Researcher: The target is a Roadblock/LAMTOR2 domain-containing protein from Comamonadaceae.

Target sequence: MNLSPHLTLLAEKTLETLMEQVRGAVSAVLSTADGFDVASRADDAAQGARLAAMASSIAAICTVIGEESQIGEHHSIAIESKTGYVVMVHVTHPANPLILNLVADKTAVLAQMIYFAKQTASQLSEAWA

Starting antibody Fv: VH: QVQLKESGPGLVAPSQSLSITCTVSGFSLTDYDVHWVRQPPGKGLEWLGVIWSEGVLDYNSALMSRLSINRDNSKSQVFLKLNSLQTDDTAIYYCARGDEESPFYFHYWGQGTLVTVSA VL: DIQMTQSPASLSASVGETVTITCRASENVSYRLAWYQHKQGKSPQLLVYNAKSLAEGVPSRFSGSGSGTQFSLKINSLQPEDFGSYYCQHAMLLSFTFGGGTKLEIK

Here is the predicted structure of the unmutated complex.
Amino acid sequence: MNLSPHLTLLAEKTLETLMEQVRGAVSAVLSTADGFDVASRADDAAQGARLAAMASSIAAICTVIGEESQIGEHHSIAIESKTGYVVMVHVTHPANPLILNLVADKTAVLAQMIYFAKQTASQLSEAWA
Amino acid sequence: QVQLKESGPGLVAPSQSLSITCTVSGFSLTDYDVHWVRQPPGKGLEWLGVIWSEGVLDYNSALMSRLSINRDNSKSQVFLKLNSLQTDDTAIYYCARGDEESPFYFHYWGQGTLVTVSA
Amino acid sequence: DIQMTQSPASLSASVGETVTITCRASENVSYRLAWYQHKQGKSPQLLVYNAKSLAEGVPSRFSGSGSGTQFSLKINSLQPEDFGSYYCQHAMLLSFTFGGGTKLEIK
Repeated sequence: MNLSPHLTLLAEKTLETLMEQVRGAVSAVLSTADGFDVASRADDAAQGARLAAMASSIAAICTVIGEESQIGEHHSIAIESKTGYVVMVHVTHPANPLILNLVADKTAVLAQMIYFAKQTASQLSEAWA
Repeated sequence: QVQLKESGPGLVAPSQSLSITCTVSGFSLTDYDVHWVRQPPGKGLEWLGVIWSEGVLDYNSALMSRLSINRDNSKSQVFLKLNSLQTDDTAIYYCARGDEESPFYFHYWGQGTLVTVSA
Repeated sequence: DIQMTQSPASLSASVGETVTITCRASENVSYRLAWYQHKQGKSPQLLVYNAKSLAEGVPSRFSGSGSGTQFSLKINSLQPEDFGSYYCQHAMLLSFTFGGGTKLEIK
């Protein structure tokens, strides 16, 4: 699935706003569930595409874990690592489900990352509805 | 083959309006965005605005009070109108389009049309 | 609006030299930046898109680099046909502002 160029730039503006709200934000990528980047704020276009593919794989595994564990569909995914955090949230789109992936360094507050990522996902979903 | 060609009035008096037509071939206006760019003599390139494939418009904020873009999809034409002309609106006017792989950047350009604003 | 500051405004160099032109954005434009070459009497030509990707048919002596607010165009082994003006352009915030340009003259 591809957004039109116009919608792509609108989404990238929204990703920029998200990154400004999150201390230490490194990248933000909006992708399809099958791993294609739709919009990105990353070091380069190739990094955006790689992050999209990885987010797809992680989300798919988390869906299976939720089913096997009988806890249902995940609302968000958070990864805490030695030097930073990754947060992924669902974004509703009429044509395709999307994934918002946000990366930040250790200066970020994880709870704030989750809050702003969910808020951004809701804004994107409402803009397309 | 993708082609764009601008056609304009050549010479226009100040305070009048400028109208330029971009005639396209090799693609549908409902599938691709078309941008307008100008270059005043001895100066740099200036982006004027865009008509998105959906029909939405965005303009250079410095010119938006005087500028309008429209299209006729059945005639494969995009129109630029600039009102209240001043002599510093003298420029070569281009229409341009992106590629499928790089849609935000201007891979295809028309040849340009010179418009001179002079009394 | 995002302002694009290009430097230098003009540059003289000899054939065979390597030159670098820089572009600074007033706000983060990620990788959404292009470079164009514009010669008098011709339409502009896209050289680089998405900061680093060469457009079809552009010689490999051209290369783009940078991300965020700082970008460069590098021309290795300058050729006589490389003279002209060069412009950066961002594609962010639904606007497509060009830098002020760099005029490259061959000594």

Modeller: All structures and binding outcomes here are predictions, with no measured affinities behind them.

Researcher: Numbering sequentially along each chain, take VL S30W+N50I. In CDR-L1, S30 lies against target R41 and hydrogen-bonds to the A42 backbone, while N50 in CDR-L2 grazes target A45. Would these changes strengthen binding?

Modeller: No, it is predicted to weaken, so the starting design remains the template. W30 reaches target M19 and hydrogen-bonds to E16, and I50 still only grazes A45. But the bond to A42 goes, as does VL N28's backbone bond to R41, and VL R32 ends up near the similarly positive R41. The bulky ring may disturb this polar network.

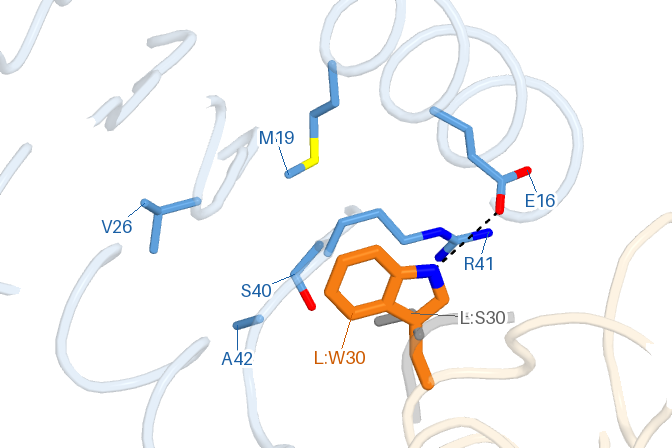
VL S30W near target E16, M19, R41 and A42, with the old side chain gray, the new one orange and the target's residues blue. These views use one predicted model apiece and draw its polar contacts as dashes; the text goes by what most predictions agree on, which may be fewer bonds.

Researcher: VH D33 in CDR-H1 just brushes target P5, and VL L93 in CDR-L3 rests on target K13. Is VH D33L + VL L93Q likely to gain or lose affinity?

Modeller: It is likely to lose a great deal, and the template stays. The mutant has no reliable predicted placement on the target, so I cannot describe new contacts or say which change is responsible.

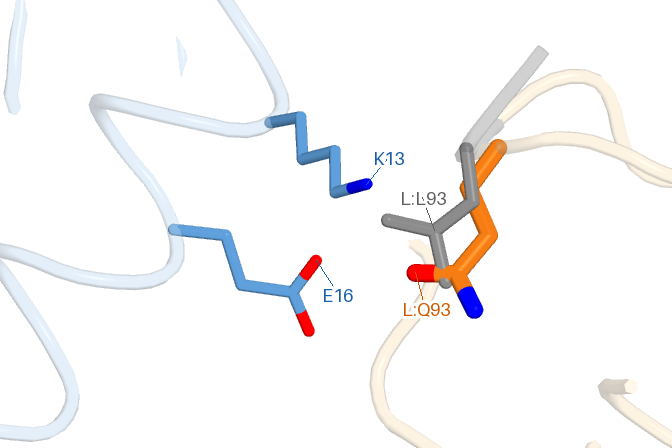
VL L93Q near target K13 and E16, with the mutant laid onto the template's pose.

Researcher: How does VH E100H + VL M92F affect binding? E100 in CDR-H3 has no lasting target contact, and M92 in CDR-L3 lies against target E16 and R41.

Modeller: It boosts predicted binding, and this mutant becomes the template. F92 keeps the same neighbours, and H100 makes no lasting contact either. A flat, rigid ring may cover the aliphatic parts of E16 and R41 better than methionine does. Removing a negative charge could also help near a target with several acidic residues, so neither change can take sole credit.

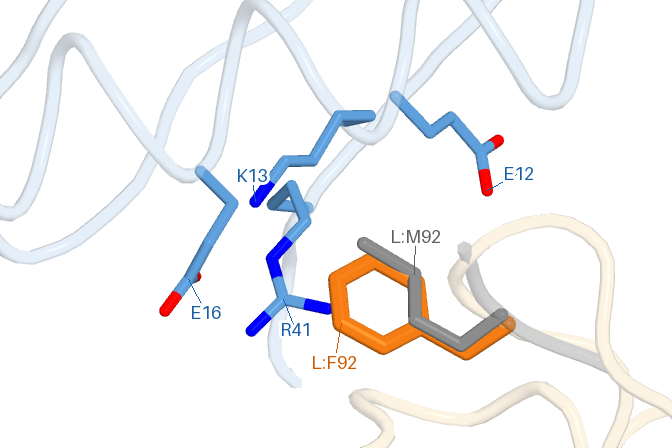
VL M92F beside target E12, K13, E16 and R41.

Researcher: VH F104 in CDR-H3 sits against P5, T8 and L9 on a target helix. With F104L, would binding get stronger?

Modeller: Yes, it is predicted to, and F104L joins the template. L104 keeps P5 and L9 but gives up T8. VH P103 also leaves P5, and VL E27 comes near the like-charged target E16. Those shifts do not explain a gain, though a smaller hydrophobic side chain may simply fit the helix more comfortably.

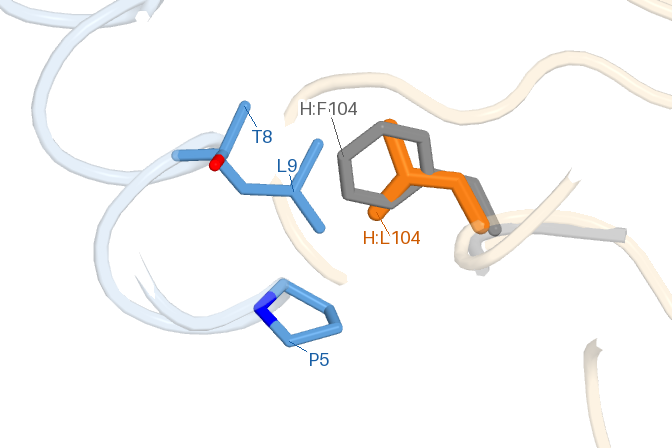
VH F104L beside target P5, T8 and L9.

Researcher: VH V56 in CDR-H2 touches target H6, and VL L93 still rests on K13. Should VH V56K + VL L93A gain or lose affinity?

Modeller: It is likely to gain, and both changes enter the template. K56 still lies against H6, while A93 hardly reaches K13. VH E54 trades its hydrogen bond with target S4 for one with H6, and settles against that residue. Lysine may help position E54, or alanine may ease crowding, but the effects are not separated.

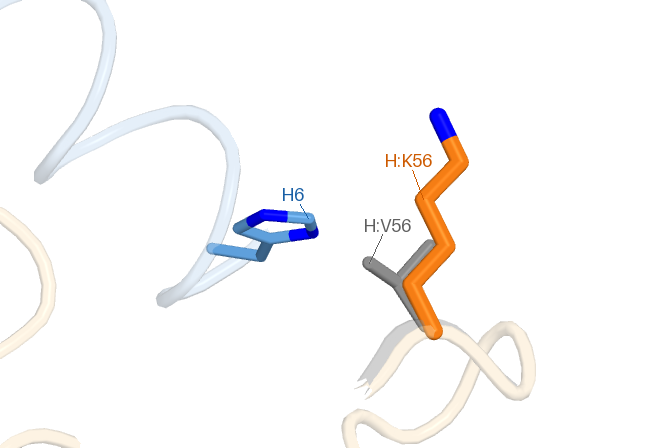
VH V56K beside target H6.

Researcher: In this template, VH D33 sits against target P5 and VH K56 against H6. What does VH D33I+K56Y do to binding?

Modeller: It erodes predicted binding severely, so the template holds. I33 and Y56 keep those partners, but VH E54 leaves H6 for S4, and VH L104 loses P5 as P103 regains it. Both mutants with a hydrophobic residue at VH 33 fare badly, which suggests a preference for aspartate, although each carries a second change.

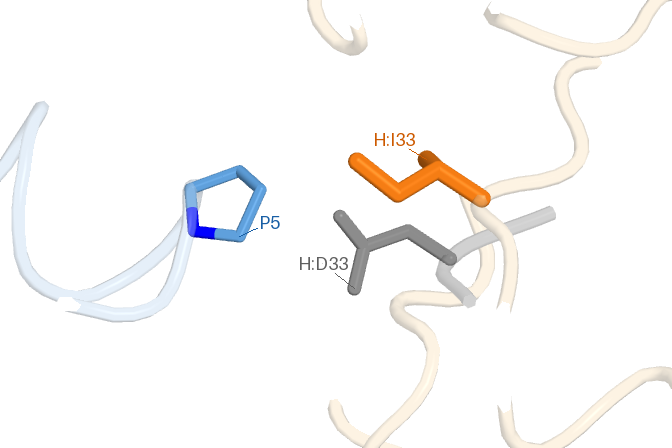
VH D33I beside target P5.

Researcher: VL R32 in CDR-L1 forms a salt bridge with target E12. If the binder carried R32N, would it bind more tightly?

Modeller: No, predicted binding is far weaker, with no dependable pose, and we keep R32. Asparagine is shorter and uncharged, so it cannot reproduce the salt bridge. Since this is a lone change, it suggests that the pairing with E12 anchors the interface.

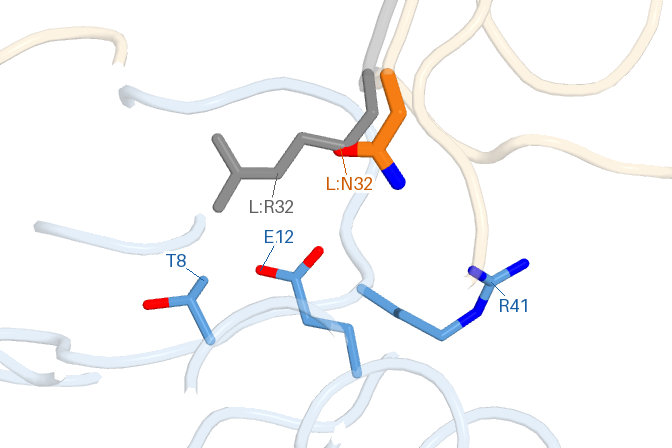
VL R32N near target T8, E12 and R41, with the mutant laid onto the template's pose.

Researcher: Consider VL S30I+F96Y. S30 contacts target R41 and the A42 backbone, and F96 in CDR-L3 lies on target L9. Is a gain or a loss more likely?

Modeller: A large loss is predicted, leaving the template as it is. Y96 stays on L9 and I30 on R41, but isoleucine has no hydroxyl, and the bond to A42 disappears. VL N28 also loses its hydrogen bonds to R41, and VL K52 fits less closely against target D44. The lost contacts cluster around position 30, which makes S30I the stronger suspect.

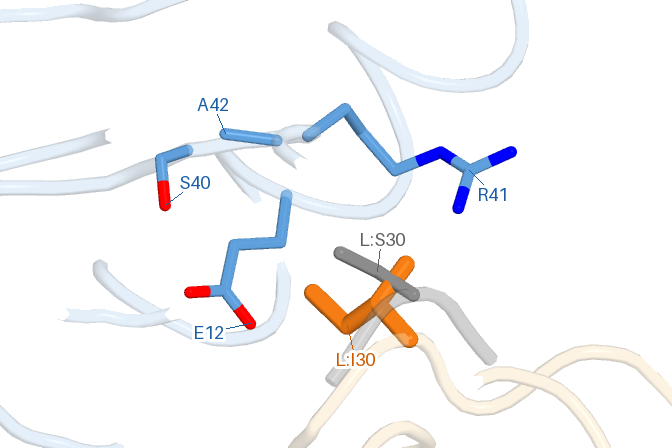
VL S30I near target E12, S40, R41 and A42.

Researcher: VL A93 only skims target K13, and VL F96 covers L9. How does VL A93P+F96M alter binding?

Modeller: It sharply erodes predicted binding, and neither change is kept. No trustworthy pose emerges. Proline could constrain the CDR-L3 backbone unfavorably, and methionine removes the ring from L9, but both explanations are conjecture.

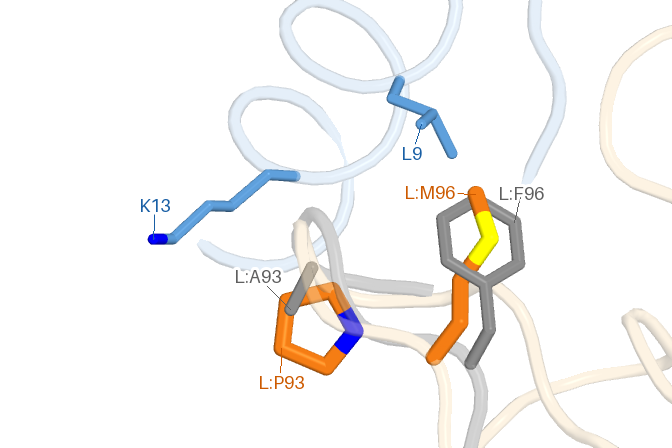
VL A93P and F96M near target L9 and K13.

Researcher: VL N28 hydrogen-bonds to target R41, including through the backbone, and VL S30 holds R41 and A42. Would VL N28D+S30Q make binding stronger?

Modeller: No, it is expected to become much weaker, so the template stands. D28 does form a salt bridge with R41, but Q30 only brushes S40, R41 and A42. VL Y31 loses its hydrogen bond to target S40, and VL K52 loses D44, salt bridge included. One new charge pair apparently cannot make up for the loosened network around it.

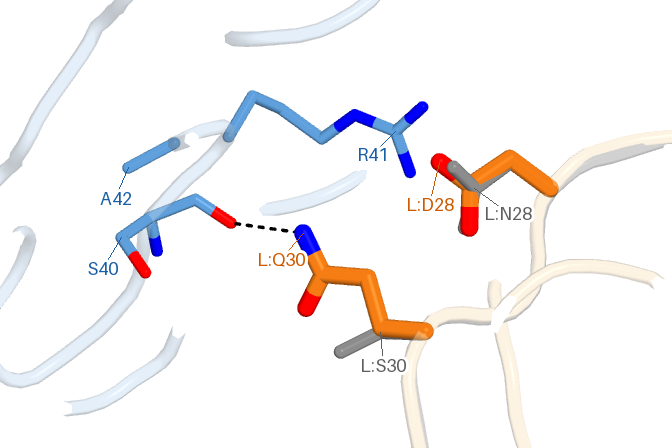
VL N28D and S30Q near target S40, R41 and A42, with the template laid onto the mutant's pose.

Researcher: VH L104 lies against target P5 and L9, and VL S30 again has R41 and A42. Is VH L104F + VL S30L likely to gain or lose affinity?

Modeller: It is likely to lose heavily, and the template is unchanged. There is no credible pose to inspect. L104F undoes an earlier gain, but earlier designs are placed on the target with phenylalanine there. That hints at a further cost from S30L, which again replaces a small hydrogen-bonding side chain with a larger one.

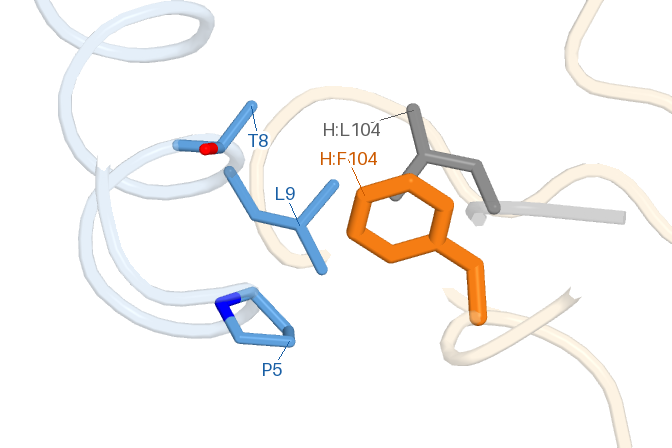
VH L104F near target P5, T8 and L9.

Researcher: What about VL F96Y alone, changing the ring that lies on target L9?

Modeller: It leaves predicted binding about where it is, so the template keeps F96. Y96 maintains the L9 contact, and VH L104 picks up target T8. The extra hydroxyl seems tolerated without being useful. This also points to S30I as the main liability in VL S30I+F96Y.

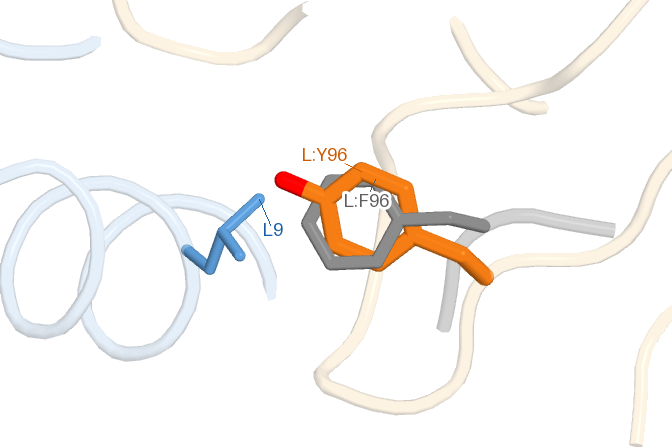
VL F96Y beside target L9.

Researcher: VL N50 now rests against target A45. With N50Y, would binding get stronger?

Modeller: No, the prediction is a steep drop, with no reliable placement, and N50 stays. There may be too little room for an aromatic ring next to A45, or asparagine's amide may help shape the loop. Either would fit the earlier loss with N50I, though that mutant also carries S30W.

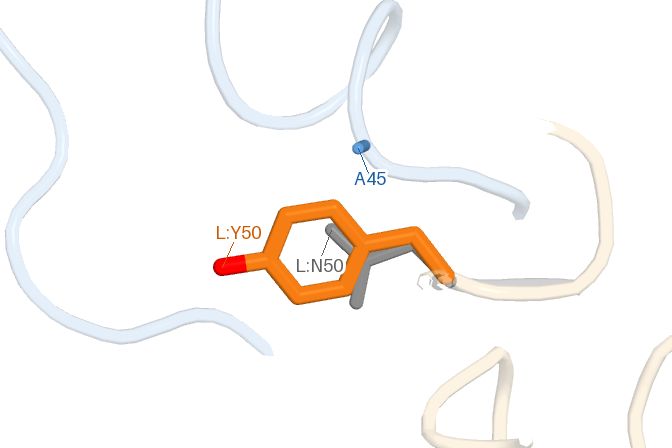
VL N50Y near target A45.

Researcher: VH D58 in CDR-H2 grazes target H6, and VL L94 in CDR-L3 nestles against target L9 and L10. Would you expect VH D58T + VL L94Y to gain or lose affinity?

Modeller: I expect a large loss, and the template remains. T58 has no lasting target contact. Y94 keeps L9 and L10, reaches H6 and hydrogen-bonds to the L10 backbone, while VL E27 is no longer near E16. These contacts look favorable and do not account for the result, and either change could be responsible.

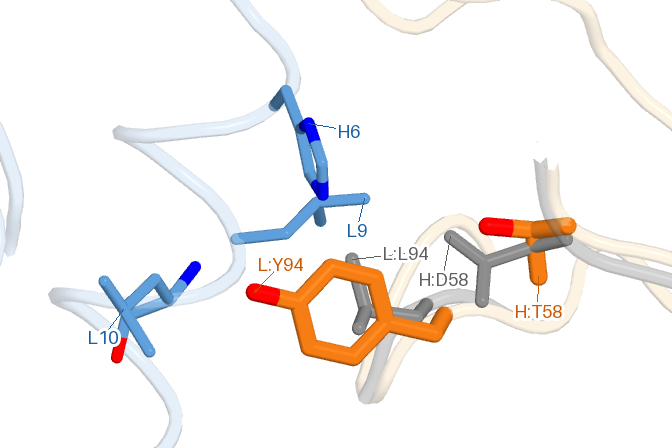
VL L94Y and VH D58T near target H6, L9 and L10.

Researcher: VL Y31 hydrogen-bonds to target S40 and lies against D44 and A45. VL F92 spans target E12, K13, E16 and R41. How does VL Y31N+F92Y change binding?

Modeller: It greatly erodes predicted binding, so neither change is adopted. N31 makes no lasting contact, and Y92 trades broad packing for a hydrogen bond to R41. VL N28 loses its bonds to R41, and VH D33 leaves P5. Asparagine is probably too short to replace Y31, and the new hydroxyl may compete for R41, but the two are not separated.

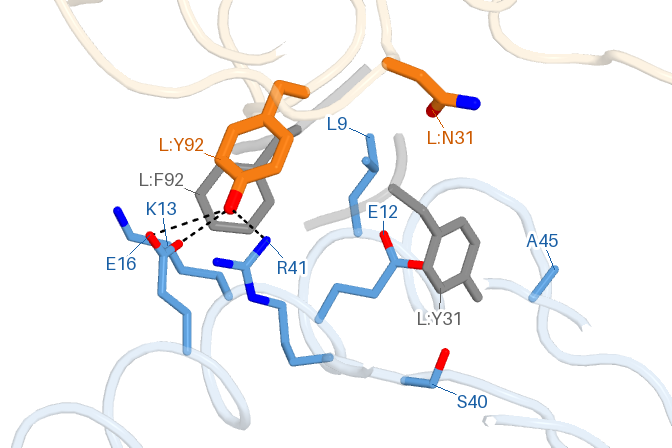
VL Y31N and F92Y near target E12, K13, E16, S40, R41 and A45.

Researcher: Which design comes out best overall?

Modeller: The current template, carrying VH V56K+E100H+F104L and VL M92F+L93A. Its predicted binding is far better than that of the starting design, and its interface is modelled with confidence.

Final sequence: VH: QVQLKESGPGLVAPSQSLSITCTVSGFSLTDYDVHWVRQPPGKGLEWLGVIWSEGKLDYNSALMSRLSINRDNSKSQVFLKLNSLQTDDTAIYYCARGDHESPLYFHYWGQGTLVTVSA VL: DIQMTQSPASLSASVGETVTITCRASENVSYRLAWYQHKQGKSPQLLVYNAKSLAEGVPSRFSGSGSGTQFSLKINSLQPEDFGSYYCQHAFALSFTFGGGTKLEIK

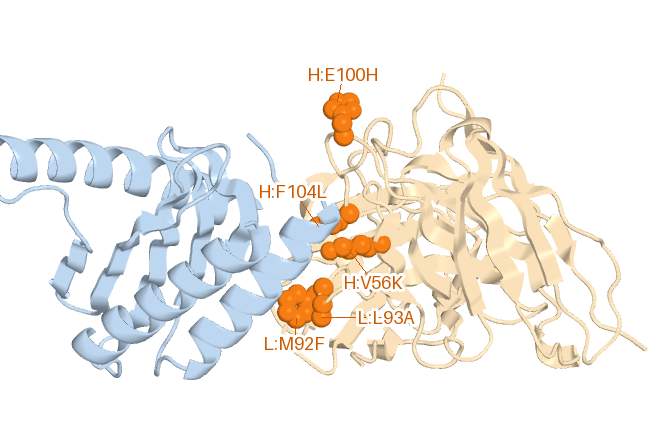
The whole final complex, with the target pale blue, the binder pale orange and side chains that differ from the start as orange spheres.

Researcher: What does this target want from a binder?

Modeller: The predictions favor hydrophobic cover along the helix bearing target P5, H6, L9 and L10, supplied by VH W52 and L104 and VL L94 and F96. Leucine beats phenylalanine at VH 104, while either phenylalanine or tyrosine serves at VL 96. VH D33 sits by P5, and VH E54 and K56 meet H6. Further along, they favor VL R32's long, positive side chain opposite E12 and VL F92's ring across E12, K13, E16 and R41. A small residue suffices at VL 93.

Target S40 through A45 appears to want precise polar partners, all from VL: N28 for R41, a small hydroxyl-bearing S30 for the A42 backbone, Y31 for S40, K52 for D44 and framework S67 for the D43 backbone.

The clearest predicted changes to avoid are VL R32N and N50Y, each very costly alone. Larger residues at VL 30 and hydrophobic ones at VH 33 also fare poorly, though only paired changes test them. An added hydrogen bond or salt bridge is no guarantee of better predicted binding, especially when it comes at the expense of the existing network.